Nanobody design against nicotinate ribosyltransferase

This site on nicotinate ribosyltransferase posed a problem of mixed chemistry. Aromatic and aliphatic side chains lay among charged and hydroxyl groups, spread over strands, loops and a short helical stretch. A binder had to cover the nonpolar surface without cutting the polar groups off from water and leaving them unpaired. Binding was never measured, and all the structures and outcomes described here were computed predictions.

Target sequence: MSDQVFIGHDYFNAWYVDGALKESAKPDYLNIETLMTVFPDADVYWMDDDMYDELLNGDDYPVDLRDVPLDRMRKIQ

Starting nanobody (VHH): QVQLQESGGGLVQAGGSLRLSCAASGSIVSTNIVTWYRQAPGKQREWVATMLPTGATGYASSVEGRFTLSRDNAKNTVYLQMNSLKPEDTAVYYCNLHEDLRNYWGQGTQVTVSS

Co-folded model of the target and the binder:
């Protein structure tokens, strides 16, 4: 299976494939709960509000997954 | 009742092309997640490509650059254009549509790539 990673938050979620950002969108357009059902083997992480503000500070998700500190996030799948 | 009908499979020589179709009824492809999987004999089913409702697409590394998803909303159909086919692409290809908490599968279409 390809390496799929999803990042969830209340404002914007992200979809990475092989370490590259494929989409970021509001939960209505990119729903994490739905994606966990579709891809039960994908890694899914969650950012709280403090981490979201610290990491993104109103900017877009990084295009490269290596710039996302996954080890500081809660893994929910 | 949601139904998916796959078509477009067949026998093709290496380097050739095929276009698979996944026509849906009872649900709308543009508002749901549509995914192609494939399964070769004796292997686990593997993810091939996904189209999100936003139109964003993602592909498995083994097919990136060779396969392209598209959709025709008027025909409620998702297409998988497969170019530069290799013998290792030989498999049954399955379309999956995920609506809310339910997922629906097509019957599968056989793709055979001869060397």

Residues were numbered sequentially along each chain, not by an antibody scheme. In the starting model, the binder's CDR2 lay against the target's strands and loops: T50 touched target W15 and F39, L52 touched target W15, E23 and L30, and T54 and A56 met target E23. At the helix, binder I33 in CDR1 rested on target V38, and H98 in CDR3 on target T37 and V38. From the binder's framework, W47 covered target Q4, V17 and F39, while Y37 hydrogen-bonded to the backbone of target V38. All mutations were in the binder, and each round began from the best design so far.

Round 1. T54W left predicted affinity about unchanged. The threonine in CDR2 had hydrogen-bonded to target E23, whereas the tryptophan lay against target Y29. Binder L52 also lost target E23, but binder W47 reached target W15, and new hydrogen bonds joined binder S61 to target D18 and binder H98 to target T37. Gains and losses may have cancelled, and the starting design was retained.

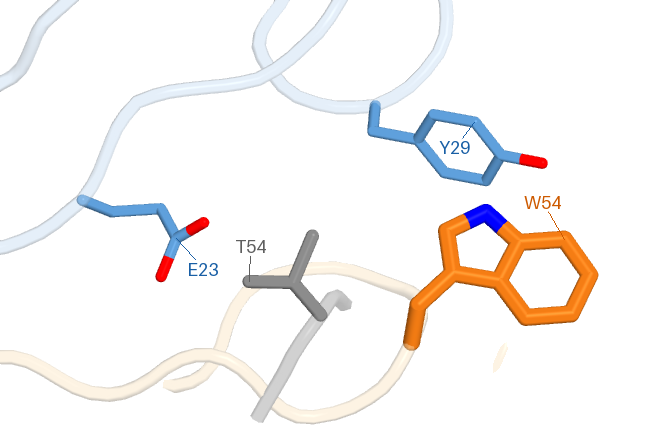
T54W, with the old side chain in gray, the new one in orange, and target E23 and Y29 in blue. Throughout, dashed lines are the polar contacts of just the one model drawn; a bond that most other predictions lack is treated as absent in the text.

Round 2. With P53V, the nanobody was predicted to bind better. Neither residue made steady contact with the target, so the contacts did not explain the gain. Proline restricts the backbone, and removing it may have let CDR2 settle more comfortably. The mutation was carried forward.

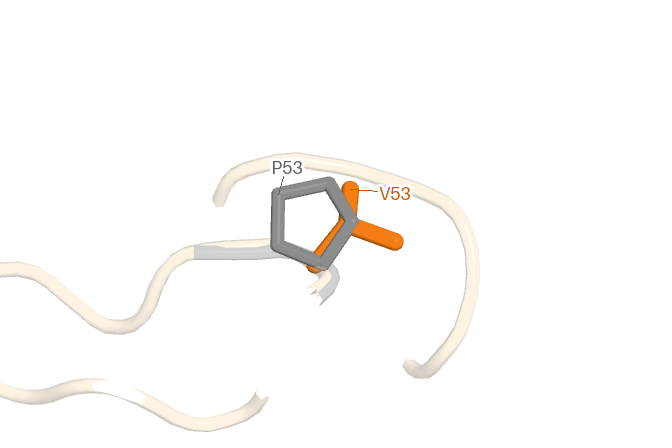
P53V, with no target residue near enough to be drawn.

Round 3. L52K made predicted affinity fall sharply. The leucine had rested on target W15, and with lysine the nanobody could not be placed reliably on the target. A charged amine probably suited this largely nonpolar patch poorly, since burying it costs its hydration. Leucine stayed.

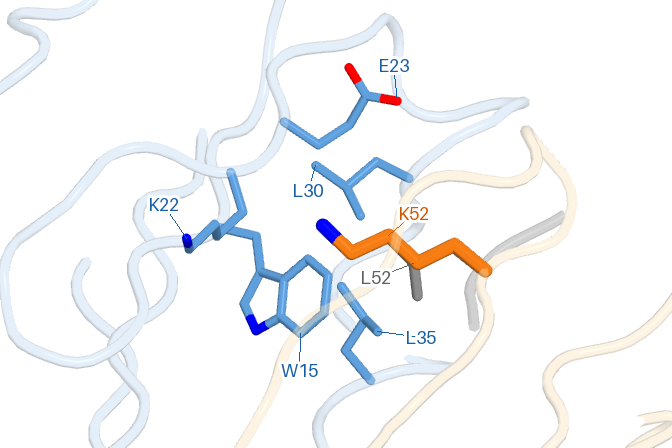
L52K laid onto the earlier design's pose, with target W15, K22, E23, L30 and L35.

Round 4. The G58D variant was predicted to bind far worse and was dropped. This CDR2 glycine had only grazed target W15 and V17, and aspartate left the binding geometry uncertain. It may have forced both bulk and charge into a narrow gap over those hydrophobic residues.

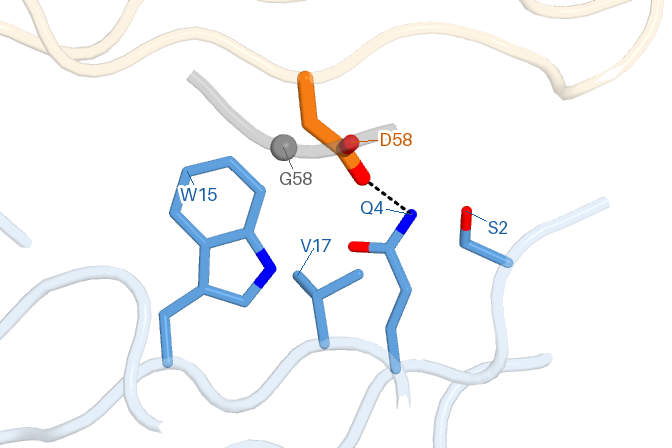
G58D with target S2, Q4, W15 and V17.

Round 5. G58Y also brought a steep fall in predicted affinity. An aromatic ring might in principle have improved on glycine's faint contact with target W15 and V17, but no dependable complex emerged. That an uncharged residue fared badly too suggested a shortage of room, and glycine remained.

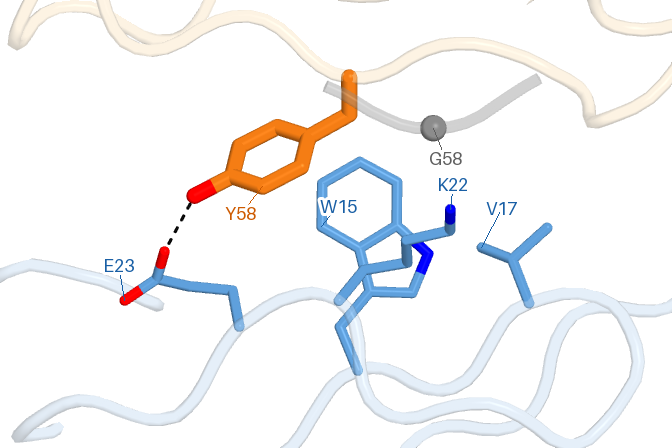
G58Y with target W15, V17, K22 and E23.

Round 6. T35I+A56N+L101Q was predicted to bind far worse and was set aside. Beforehand, binder T35 in CDR1 had brushed target F39, A56 in CDR2 had rested on target E23, and L101 in CDR3 had skimmed target T37. The variant gave no trustworthy arrangement to inspect, and the loss could not be assigned to any one mutation.

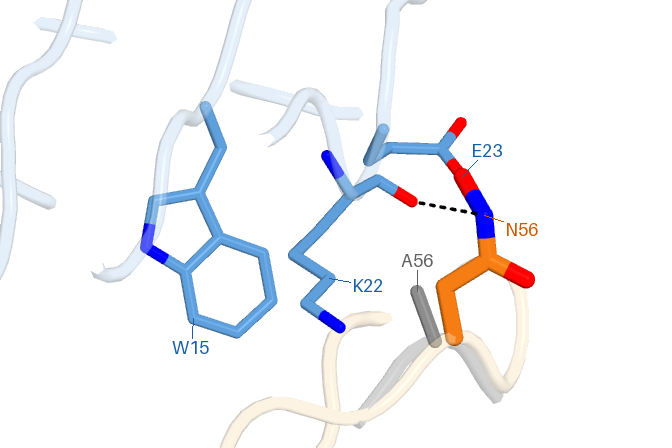
A56N with target W15, K22 and E23.

Round 7. G58A+H98N+N103Q made little difference to predicted affinity and was not adopted. Binder A58 sat more fully on target W15 and V17 than glycine had, and reached target K22. In CDR3, N98 kept target V38 but lost target T37, whose backbone now hydrogen-bonded to binder Q103, at a position previously without steady contact. Binder W47 exchanged target V17 for S2, binder S61 made a backbone hydrogen bond with that same serine, and binder L101 met target E33. The level result could have concealed opposing effects.

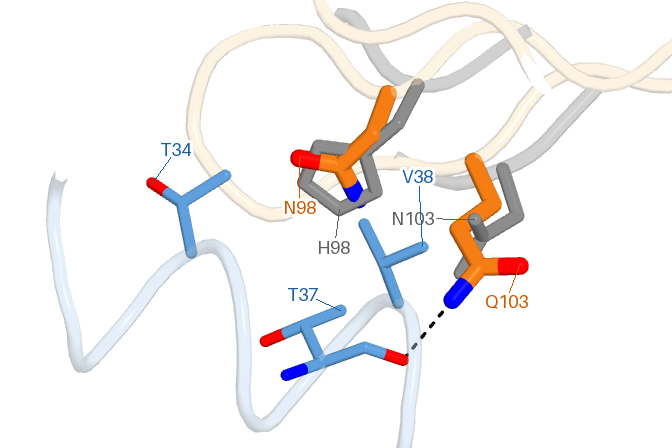
H98N+N103Q with target T34, T37 and V38.

Round 8. Predicted affinity rose with H98N alone, giving a new best design so far. Histidine had touched target T37 and V38, while asparagine touched target T34 and V38. Binder I33, W47 and L52 gained contact with target L35, S2 and L30, respectively. The smaller side chain may have let the nanobody seat more closely on the helix. The result also implied that G58A, N103Q or both had offset this benefit in round 7.

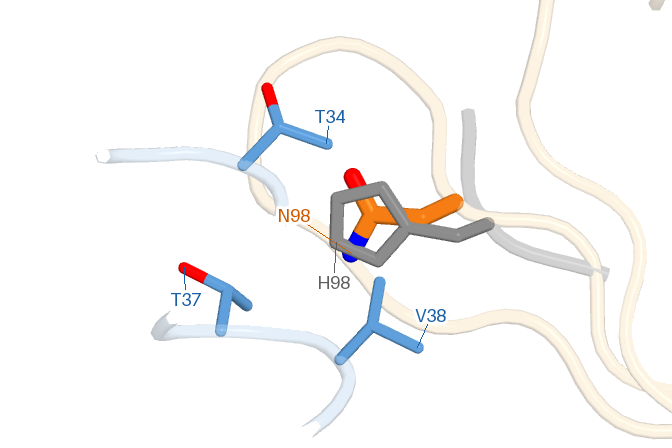
H98N with target T34, T37 and V38.

Round 9. N98F lowered predicted affinity greatly, so asparagine was kept. Phenylalanine retained target T34 and V38 and added T37, but binder I33 lost target L35, and binder L101 lost target E33 and T34. The ring seemed to gain its own contact at its neighbors' expense, in keeping with the benefit of removing histidine.

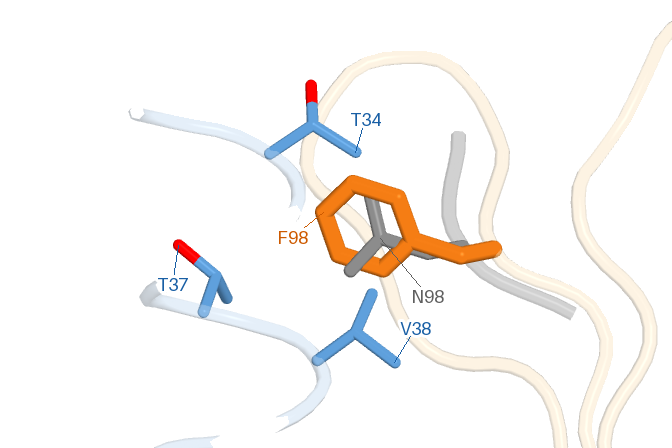
N98F with target T34, T37 and V38.

Round 10. With G58S, the design was predicted to bind much worse and was discarded. Serine pressed on target W15 and K22, where glycine had only brushed W15. Meanwhile binder T54 lost its hydrogen bond and packing with target E23, and binder I33 lost target L35. Even a small side chain here apparently disturbed the wider fit.

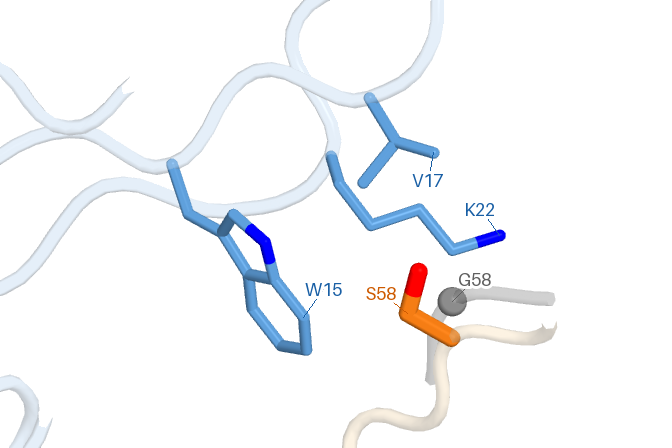
G58S with target W15, V17 and K22.

Round 11. N103H caused a large fall in predicted affinity and was not kept. In the best design so far, binder N103 hydrogen-bonded to the backbone of target T37. Histidine preserved that bond, bonded further to the same threonine and touched target V38, while binder N98 lost target T34. That loss may have mattered, but the contacts did not readily account for so large a fall.

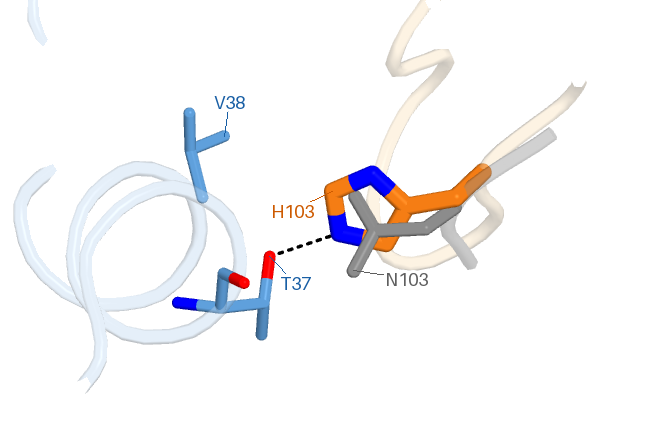
N103H with target T37 and V38.

Round 12. L52V+N98I+N103H was predicted to bind far better, and all three mutations were carried forward. Binder V52 kept target W15 and L30 but released E23. Binder I98 covered target T34 and V38 as asparagine had, now with a nonpolar surface that plausibly suited their methyl groups. Binder H103 lay against target T37 and hydrogen-bonded to it, replacing the earlier backbone bond. Elsewhere, binder I33 gained target T34, binder Y37 lost its bond to target V38, and binder T50 left target F39. Since N103H alone had been harmful, the gain required L52V, N98I or both, though their shares were not separated.

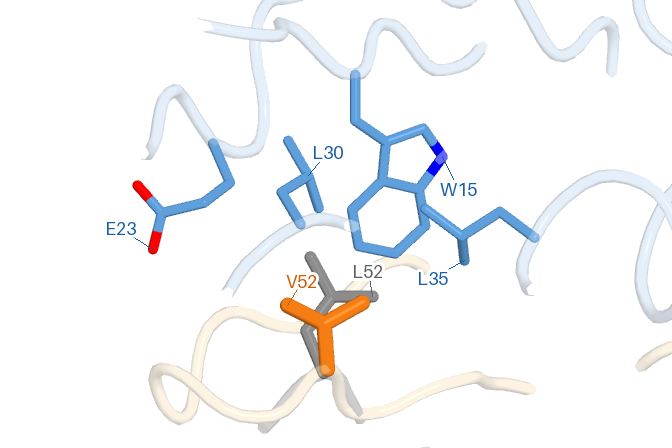
L52V with target W15, E23, L30 and L35.

Round 13. Predicted affinity fell steeply with V53T+T54V+T57I, which was rejected. Binder position 53 still only grazed target Y29, as position 57 did target W15 and K22. The visible change was at binder position 54, where valine lacked the hydroxyl that had bonded to target E23 and made no steady contact. This may have contributed, but the mutation was not isolated, and T54W had given up the same bond without net cost while finding other contacts.

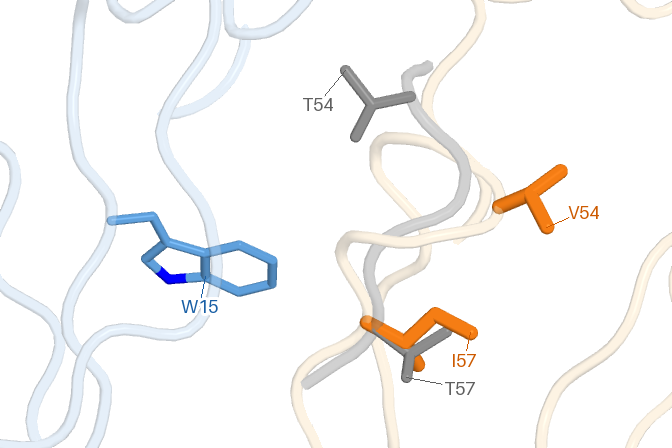
T54V+T57I with target W15, the old binder laid onto the new pose.

Round 14. The reversion H103N was predicted to bind far worse, so histidine stayed. Its hydrogen bond and packing with target T37 gave way to a glancing touch. Together with round 11, this showed a dependence on context: asparagine was favored alongside binder L52 and N98, and histidine alongside V52 and I98. The nearby isoleucine may have changed how CDR3 met the helix.

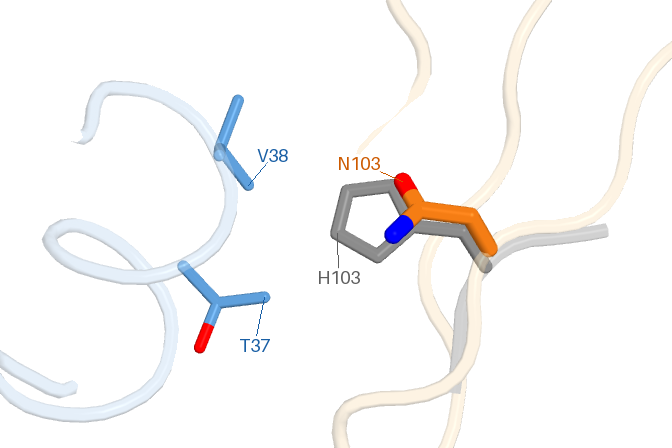
H103N with target T37 and V38.

Round 15. V53L+A56L+G58Y sharply reduced predicted affinity and was abandoned. The original binder residues had lain near target Y29, against target E23 and near target W15, respectively. With all three enlarged, the model found no convincing placement. G58Y was a likely contributor given round 5, although the other mutations could not be cleared.

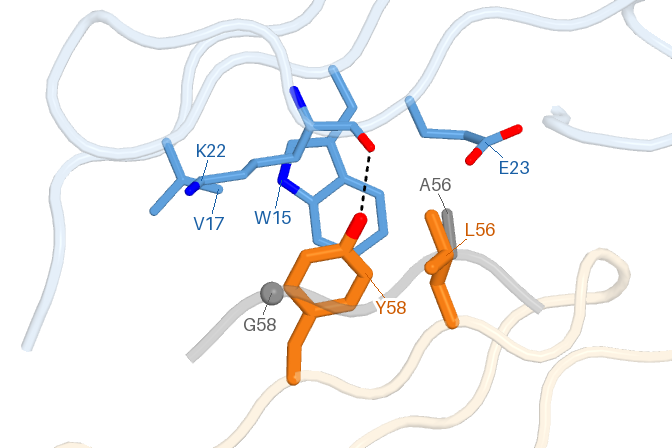
A56L+G58Y with target W15, V17, K22 and E23.

Round 16. The V52M+T57F+G58W variant was predicted to bind much worse and was not taken up. Binder V52 had covered target W15 and L30, T57 had skimmed target W15 and K22, and G58 had just reached target W15. The larger residues yielded no reliable complex. Crowding around the target's tryptophan was a plausible cause, with no single mutation identifiable as responsible.

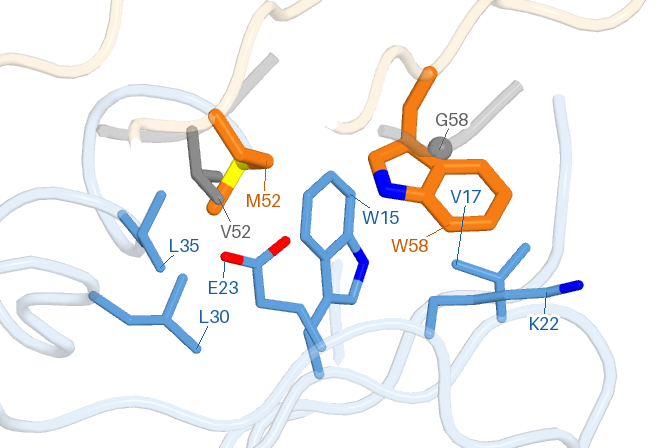
V52M+G58W with target W15, V17, K22, E23, L30 and L35.

The best design overall came from round 12 and carried L52V+P53V+H98I+N103H relative to the start. It was predicted to bind far better than the starting nanobody, and its interface was modelled with confidence.

Final sequence: QVQLQESGGGLVQAGGSLRLSCAASGSIVSTNIVTWYRQAPGKQREWVATMVVTGATGYASSVEGRFTLSRDNAKNTVYLQMNSLKPEDTAVYYCNLIEDLRHYWGQGTQVTVSS

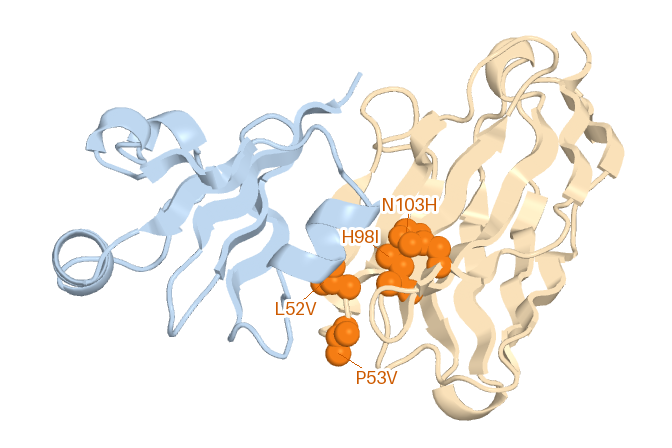
The whole final complex, with the target in pale blue, the binder in pale orange and the side chains that differ from the start as orange spheres.

Over the target's strands, the predictions favored a compact CDR2: an aliphatic residue at 52 against target W15 and L30, valine over proline at 53, and glycine at 58. Binder T50 covered target W15, while T54 offered a hydroxyl to target E23 with the small A56 alongside. At the helix, they favored binder I98 on target T34 and V38 together with binder H103 on target T37, a pairing tested only with binder V52. The binder's aliphatic I33 and L101 flanked target T34. Its framework also contributed, through W47 on target S2, Q4, V17 and F39, a backbone hydrogen bond between S61 and target S2, and a salt bridge from E64 to target K22, although these positions were never varied.

The predictions argued against lysine at binder position 52, aromatic rings at 98 and added bulk at 58, where only alanine was tolerated, and only in combination. They favored side chains that fitted together over those that merely added contacts, so binder V52, I98 and H103 were best treated as a set.